Tuning a minibinder against a bacterial aldolase

The target is an aldolase from Alphaproteobacteria, or possibly one domain of it. Its site spans helices, strands and loops, mixing hydrophobic patches with acidic side chains.

Target sequence: MACKNILHTKKDVMNEVCSFLLRKGDFRREDEASLSSFLKSVNPQRIETAHDSDGWHVLVFYEDMRHKEESAQIEMAIGAALDVWRVRRAEACGKDKLEILPDSLLSDIVHYAPTTGVELPVVAANSNCEPVGDEDGEDIVRVVRQTLEAMPQD

Starting 77-residue minibinder: MDVISEEDRDLSEKVRRYRRFRLTRIAYLLIQQAVAEGASEEEVEDMMERVAEENGGDPSLLVLLIILVRHILPRRQ

Predicted starting complex, target first:
């Protein structure tokens, strides 16, 4: 079984998204000023726009450097827990851990942190990897959820 | 009421920010895949409601997901 995600190496990953509406009429200038101010306060990576009867919808994908270091700590914890799981699973199956969970799929699972059965197949498809079996998928989701829940919370 | 140290409170804040941030990433992928498979706007909204319920039933999450649907679906038509 092989992971087919050749284009994956260019993941300068969007980490946050914010939405703006540039309304028609009297509020357009104020809305534009708000968007401009926001764009100056972050590191924008991608901007998508769409027009409808309400005006221009603007979706800004951006990076907030304060959140990046904090996310790395959490991602490291998820990655470590999944590595422990795939090693144990590999030993039980008599396989290599990369046959259980390739590194590229592990990286995407860490990045997207799926916590439900609906989310994990979408992540696997995005990675161009073979679908994960139902039992392994349930285990992976459980590991991610348990890791997040074990970290300190408000 | 939990008695939590300042450091424990800060780490929980980190987890909360990450979970909110993660849901945005996942919602974006879910919407893109559903649109590629031909799902209607109503079908995408039903899916997003299920995702919100599985992650704590937060109404503000639903509003965010609807904004993402509005921006992605018109672009993909």
């Amino acid at each position: 079984m092989a992971c087919k995600n050749i284009l994956h190496t260019k993941k300068d990953v969007m980490n946050e998204v914010c939405s703006f509406l540039l309304r028609k009429g009297d509020f357009r200038r104020e809305d534009e000023a708000s968007l401009s101010s926001f764009l100056k306060s972050v590191n924008p990576q991608r901007i998508e726009t769409a027009h409808d009867s309400d005006g221009w919808h603007v979706l800004v994908f951006y990076e907030d450097m304060r959140h990046k270091e904090e996310s790395a700590q959490i991602e490291m914890a998820i990655g470590a827990a999944l590595d422990v799981w795939r090693v144990r699973r590999a030993e039980a199956c008599g396989k290599d851990k990369l046959e259980i969970l390739p590194d590229s799929l592990l990286s995407d699972i860490v990045h997207y942190a799926p916590t439900t059965g609906v989310e994990l197949p979408v992540v696997a498809a995005n990675s161009n990897c073979e679908p994960v079996g139902d039992e392994d998928g349930e285990d992976i989701v459980r590991v991610v959820r348990q890791t997040l829940e074990a970290m300190p919370q408000d | 009421m939990d008695v939590i140290s300042e450091e424990d409170r800060d780490l929980s804040e980190k987890v909360r920010r990450y979970r909110r941030f993660r849901l945005t990433r996942i919602a974006y992928l879910l919407i893109q895949q559903a649109v590629a498979e031909g799902a209607s706007e109503e079908e995408v909204e039903d899916m997003m409601e299920r995702v919100a319920e599985e992650n704590g039933g937060d109404p503000s999450l639903l509003v965010l997901l609807i904004i993402l649907v509005r921006h992605i679906l018109p672009r993909r038509q």

Every structure and binding outcome here is computed, and none is measured. Each trial alters the best design so far, called the reference.

Trial 1 makes Y18F in the binder's second helix. Tyr18 rests against the target's Ser71, Ile74, Glu75, Ala113 and Leu148 and hydrogen-bonds to the Val110 backbone. The substitution greatly improves predicted binding and becomes the reference. In a shifted pose, Phe18 keeps that packing and adds target Ile78, suggesting that this largely hydrophobic pocket prefers a ring without a hydroxyl.

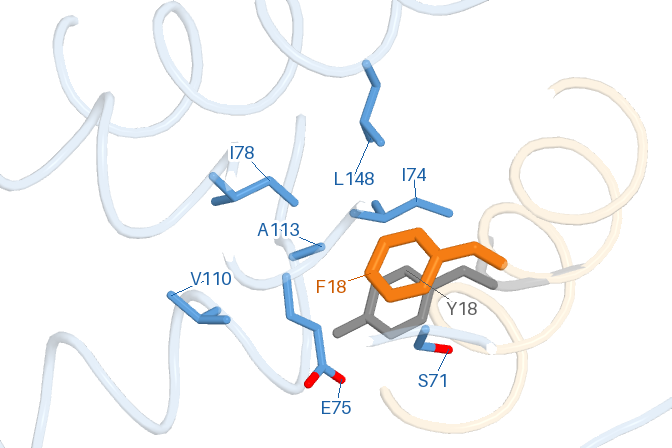
Y18F, with the old side chain gray, the new one orange, and target residues including Ile74, Ile78 and Leu148 blue. Here and below, any dashes link polar atoms that lie close in one sampled model; the description keeps to bonds found in a majority of the models.

Trial 2 tries E13P. Glu13, early in the second helix, lies near the target's acidic Glu30 and Asp154. Following E13P, the binder is predicted to bind more weakly. Pro13 only grazes target Gln153, and its backbone constraints may outweigh any relief from charge repulsion.

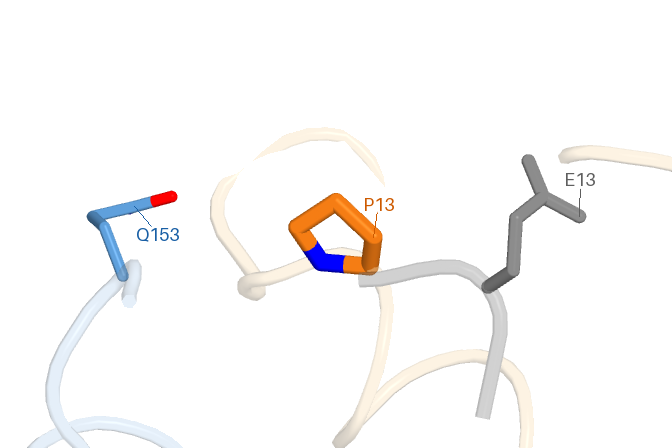
E13P beside target Gln153.

Trial 3 puts I67T in the fourth helix, where Ile67 contacts target Glu48, Ala50 and Leu59. Basically, this pushes predicted binding downward. The binder shifts and Thr67 meets target Ser19 instead, probably giving up useful hydrophobic packing.

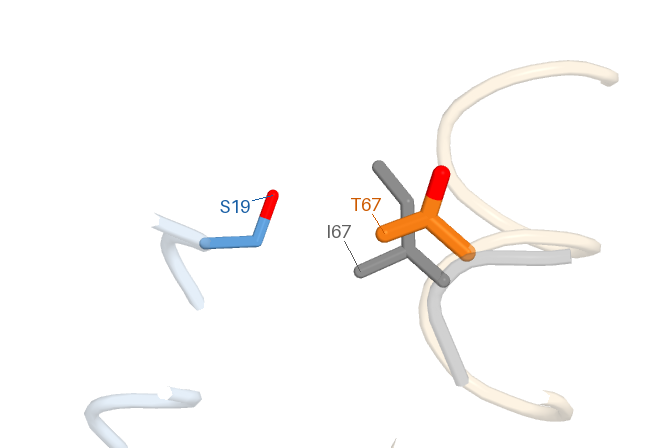
I67T beside target Ser19.

Trial 4 is E54V, in the third helix, where Glu54 leans on target Val118. For modelled binding, the substitution is detrimental. Val54 finds no lasting contact, perhaps because it is too short to reach.

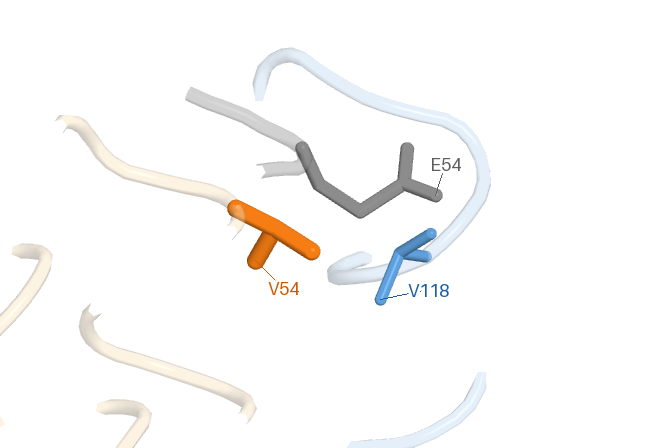
E54V with target Val118.

Trial 5 tests L68K. Leu68, in the fourth helix, sits against target Leu59 and Phe61. The computed call: worse. Lys68 holds neither contact, likely because a charge suits this hydrophobic strand surface poorly.

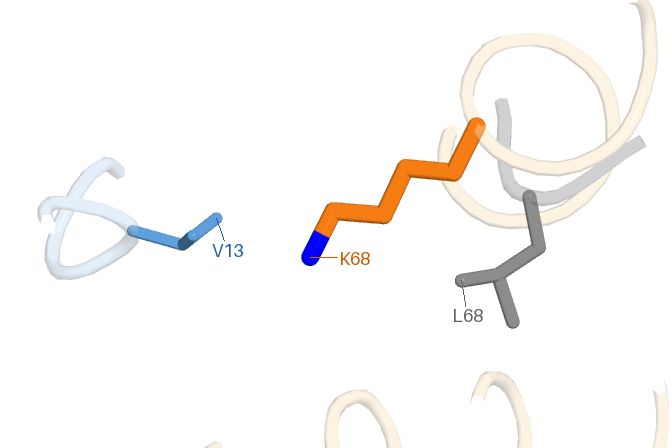
L68K with target Val13.

Trial 6 combines V15L+F21Y+R22E+L29I in the second helix. Val15 touches target Ile74 and Met151, Phe21 touches target Cys18 and Phe20, and Leu29 touches target Tyr112, Val122 and Asn126. Arg22 bonds to target Ala113, Thr115 and Glu119. Against the reference, the variant is predicted to bind far more weakly. It cannot be placed reliably, so its contacts are unknown. Reversing the charge opposite Glu119 is a plausible cause, but is not tested alone.

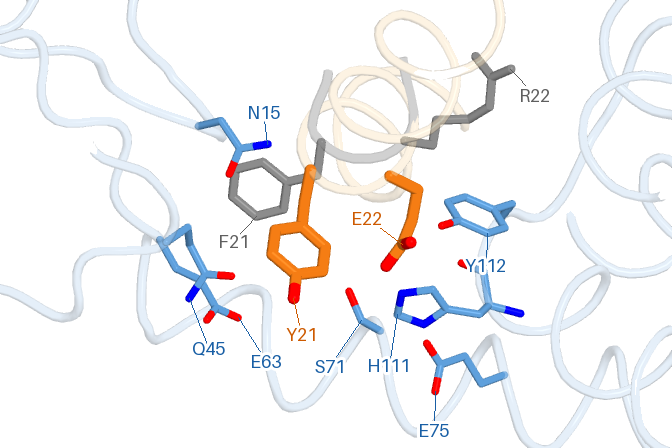
F21Y and R22E with target residues including Glu75, His111 and Tyr112.

Trial 7 makes R70K in the fourth helix, where Arg70 brushes target Glu48 and Thr49. The substitution weakens predicted binding. Lys70 gains a salt bridge to target Asp52, so the cost may lie in the accompanying shift of the binder.

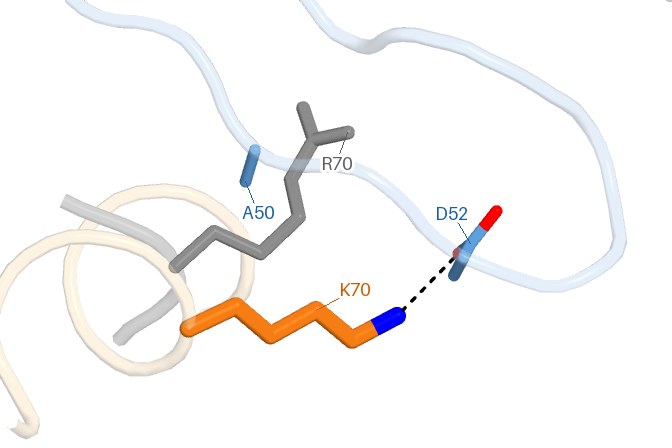
R70K near target Ala50 and Asp52.

Trial 8 tries I4M at a loop position with no stable target contact. Afterward, the binder is expected to bind about as strongly as before. Met4 merely skims the target's last three residues, probably too lightly to matter.

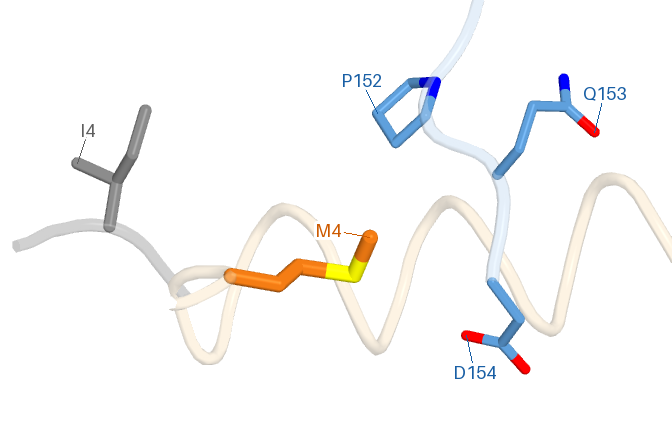
I4M near target Pro152, Gln153 and Asp154.

Trial 9 combines F21M+L23D+I26V+R70G. Phe21 contacts target Cys18 and Phe20, and Ile26 contacts target Tyr112, Pro114 and Glu119. Leu23 grazes target Glu119, and Arg70 grazes target Glu48 and Thr49. The set pushes predicted binding sharply downward. Met21 moves to target Glu16, Val26 loses Pro114, Gly70 has no steady partner, and Asp23 sits near Glu119. Repulsion and thinner packing may both contribute.

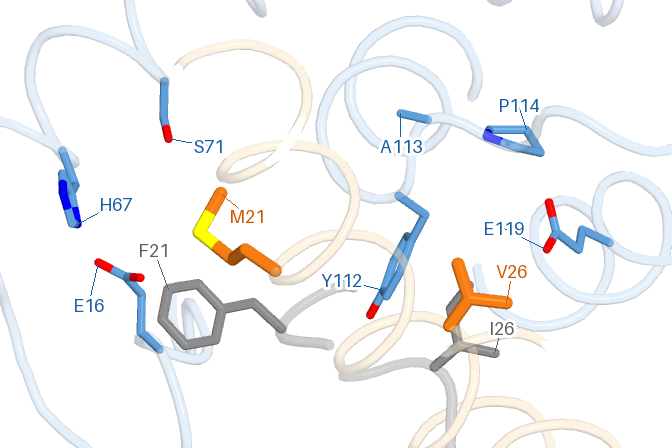
F21M and I26V with target residues including Glu16, Tyr112 and Glu119.

Trial 10 is E13D, shortening the binder's glutamate near target Glu30 and Asp154. For predicted binding, this is detrimental. Asp13 makes no consistent contact. Like proline, aspartate is less favorable within a helix than glutamate, which could explain both results here.

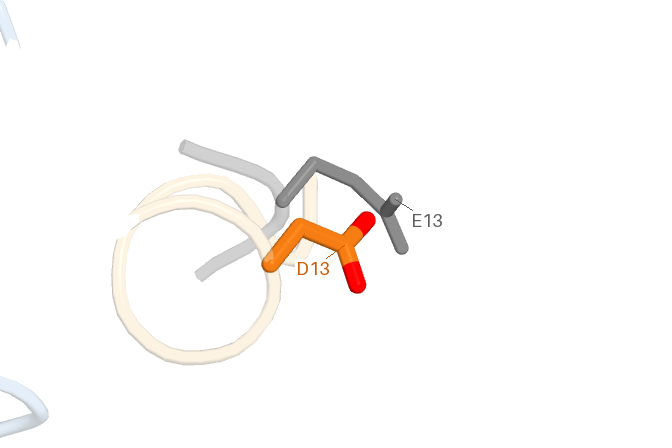
E13D, with no target residue close enough to draw.

Trial 11 tests L11M+V15T+I26V+S60E. The loop residue Leu11 touches target Gln73 and Pro152, Val15 touches target Ile74 and Met151, Ile26 sits at the target's Pro114 patch, and Ser60 brushes target His57. The computed verdict: worse. Met11 keeps only Pro152, Thr15 moves to target Leu148, Val26 loses Pro114, and Glu60 has no regular partner. Reduced hydrophobic packing is plausible, though no single substitution can be blamed.

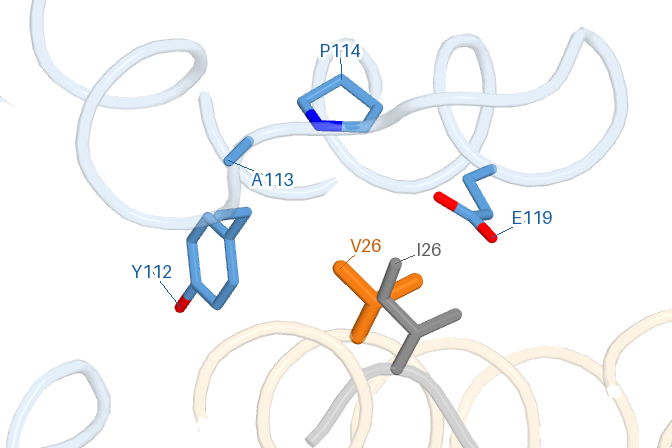
I26V with target Tyr112, Ala113, Pro114 and Glu119.

Trial 12 makes S60Q, at the fourth-helix serine that lightly touches target His57. Compared with the reference, the variant is predicted to bind much more weakly. Gln60 has no lasting contact and the binder shifts, but the contacts do not explain so large a drop.

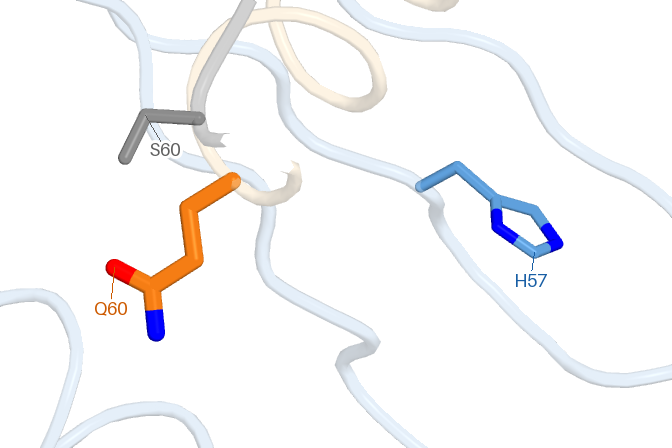
S60Q with target His57.

Trial 13 combines K14G+V15T+R19Q+R20H in the second helix. Lys14 touches target Glu70, Val15 touches target Ile74 and Met151, and Arg19 skims the target around Leu148. Arg20 hydrogen-bonds to target Ser19, Phe20 and His57. The combination greatly weakens predicted binding. His20 loses those bonds and Gly14 hardly reaches the target, while Thr15 and Gln19 meet target Leu148. Lost hydrogen bonds and a helix loosened by glycine may share responsibility.

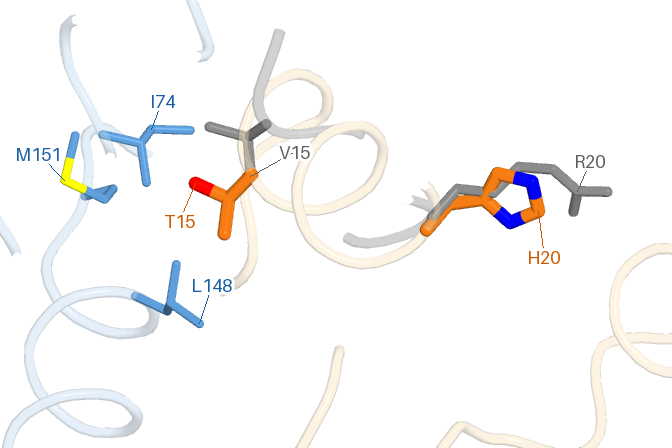
V15T and R20H with target Ile74, Leu148 and Met151.

Trial 14 tries R9Q in the first helix, where Arg9 forms a salt bridge with target Glu30. Following R9Q, predicted binding is about as strong as before. Gln9 loses the contact, suggesting that this bridge contributes little.

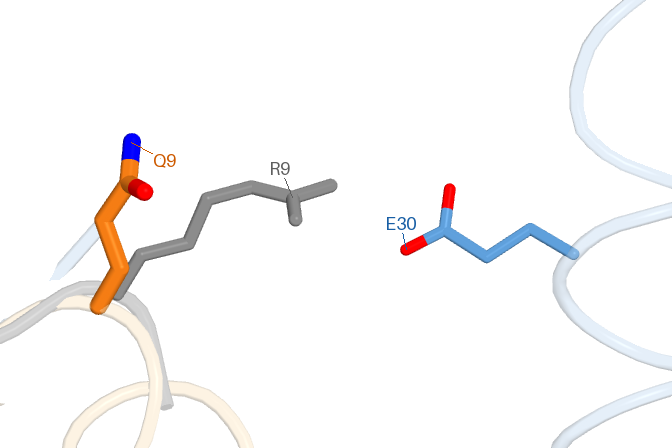
R9Q with target Glu30.

Trial 15 combines R19K+F21E+R25G+A34L in the second helix. Arg19 skims target Leu148, Glu149 and Gln153, Phe21 contacts target Cys18 and Phe20, and Arg25 contacts target His111 and Tyr112. Ala34 has no steady partner. The set pushes predicted binding upward and joins Y18F in the reference.

In the shifted pose, Lys19 hydrogen-bonds to the target's Ala113 backbone and Thr115 and pairs with its Glu119, while binder Arg22 pairs with target Glu75. Glu21 meets target Glu16, Gly25 grazes target Tyr112, and Leu34 remains unengaged. Better placement of positive charges may explain the gain, but no substitution is isolated.

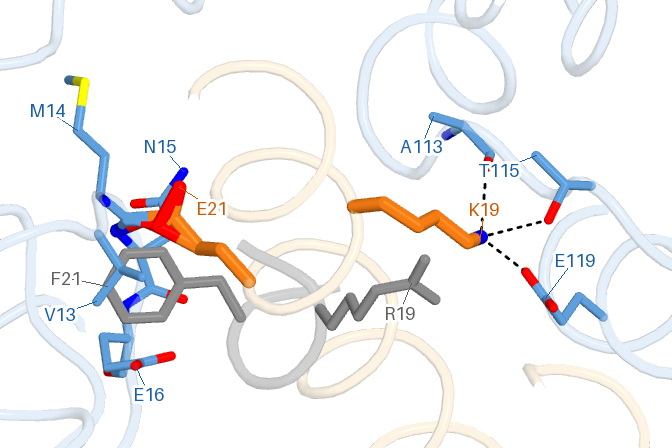
F21E and R19K with target residues including Glu16, Thr115 and Glu119.

Trial 16 is E21Q, at the binder glutamate lying against target Glu16. For modelled binding, it is essentially neutral, and the reference keeps Glu21. Gln21 makes the same contact, so charge here seems to matter little.

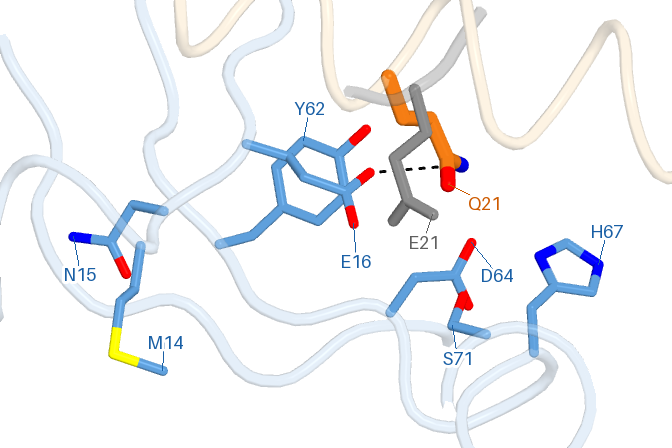
E21Q with target residues including Glu16, Asp64 and His67.

Trial 17 applies I67T to the current reference, whose Ile67 only brushes target Ser19. The computed call: better, and the substitution is kept. Thr67 lightly touches target Ser19, Phe20, Leu21 and His57. Binder Arg22 and Arg70 gain salt bridges to target Glu16 and Asp54, respectively, and binder His71 hydrogen-bonds to target Glu48. Unlike in trial 3, isoleucine has little packing to lose, which may explain the reversal.

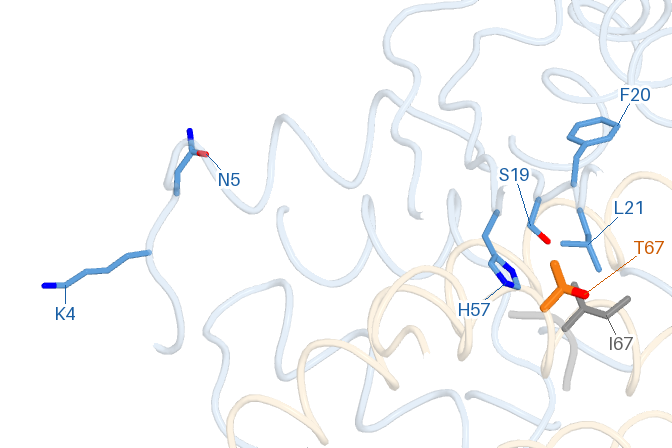
I67T with target residues including Ser19, Phe20, Leu21 and His57.

The best design overall carries Y18F+R19K+F21E+R25G+A34L+I67T. It is predicted to bind far better than the start, with a confidently modelled interface.

Final sequence: MDVISEEDRDLSEKVRRFKRERLTGIAYLLIQQLVAEGASEEEVEDMMERVAEENGGDPSLLVLLITLVRHILPRRQ

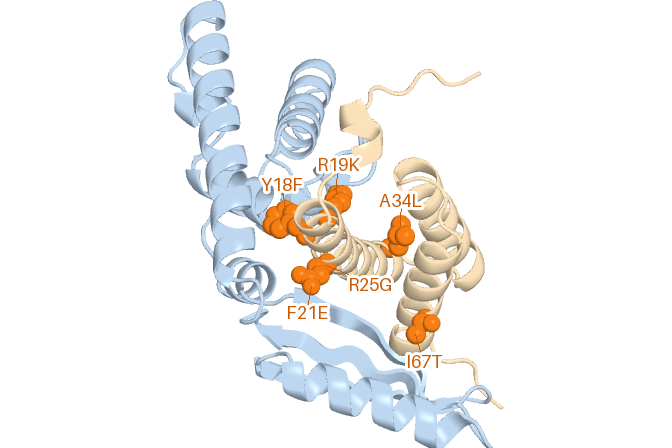
The final complex, with the target pale blue, the binder pale orange, and side chains that differ from the start as orange spheres.

The predictions favor a binder anchored by its second helix. The clearest preference is phenylalanine over tyrosine at binder position 18, among target Ile74, Ile78 and Leu148. Binder Val15 adds hydrophobic packing on target Leu148 and Met151, as do binder Ile26, Leu29 and Leu30 around target Val122. Positive side chains at binder positions 17, 19 and 22 complement target Glu70, Glu119 and Glu75, respectively.

Elsewhere on the binder, the predictions favor keeping Glu13, Glu54, Arg70, a small Ser60 and a hydrophobic Leu68, while Thr67 helps only in the later pose. They argue against lysine facing the target's hydrophobic strand patch and, less certainly because those substitutions come in groups, against acids near target Glu119 or trimming the second helix's hydrophobic contacts at positions 15 and 26.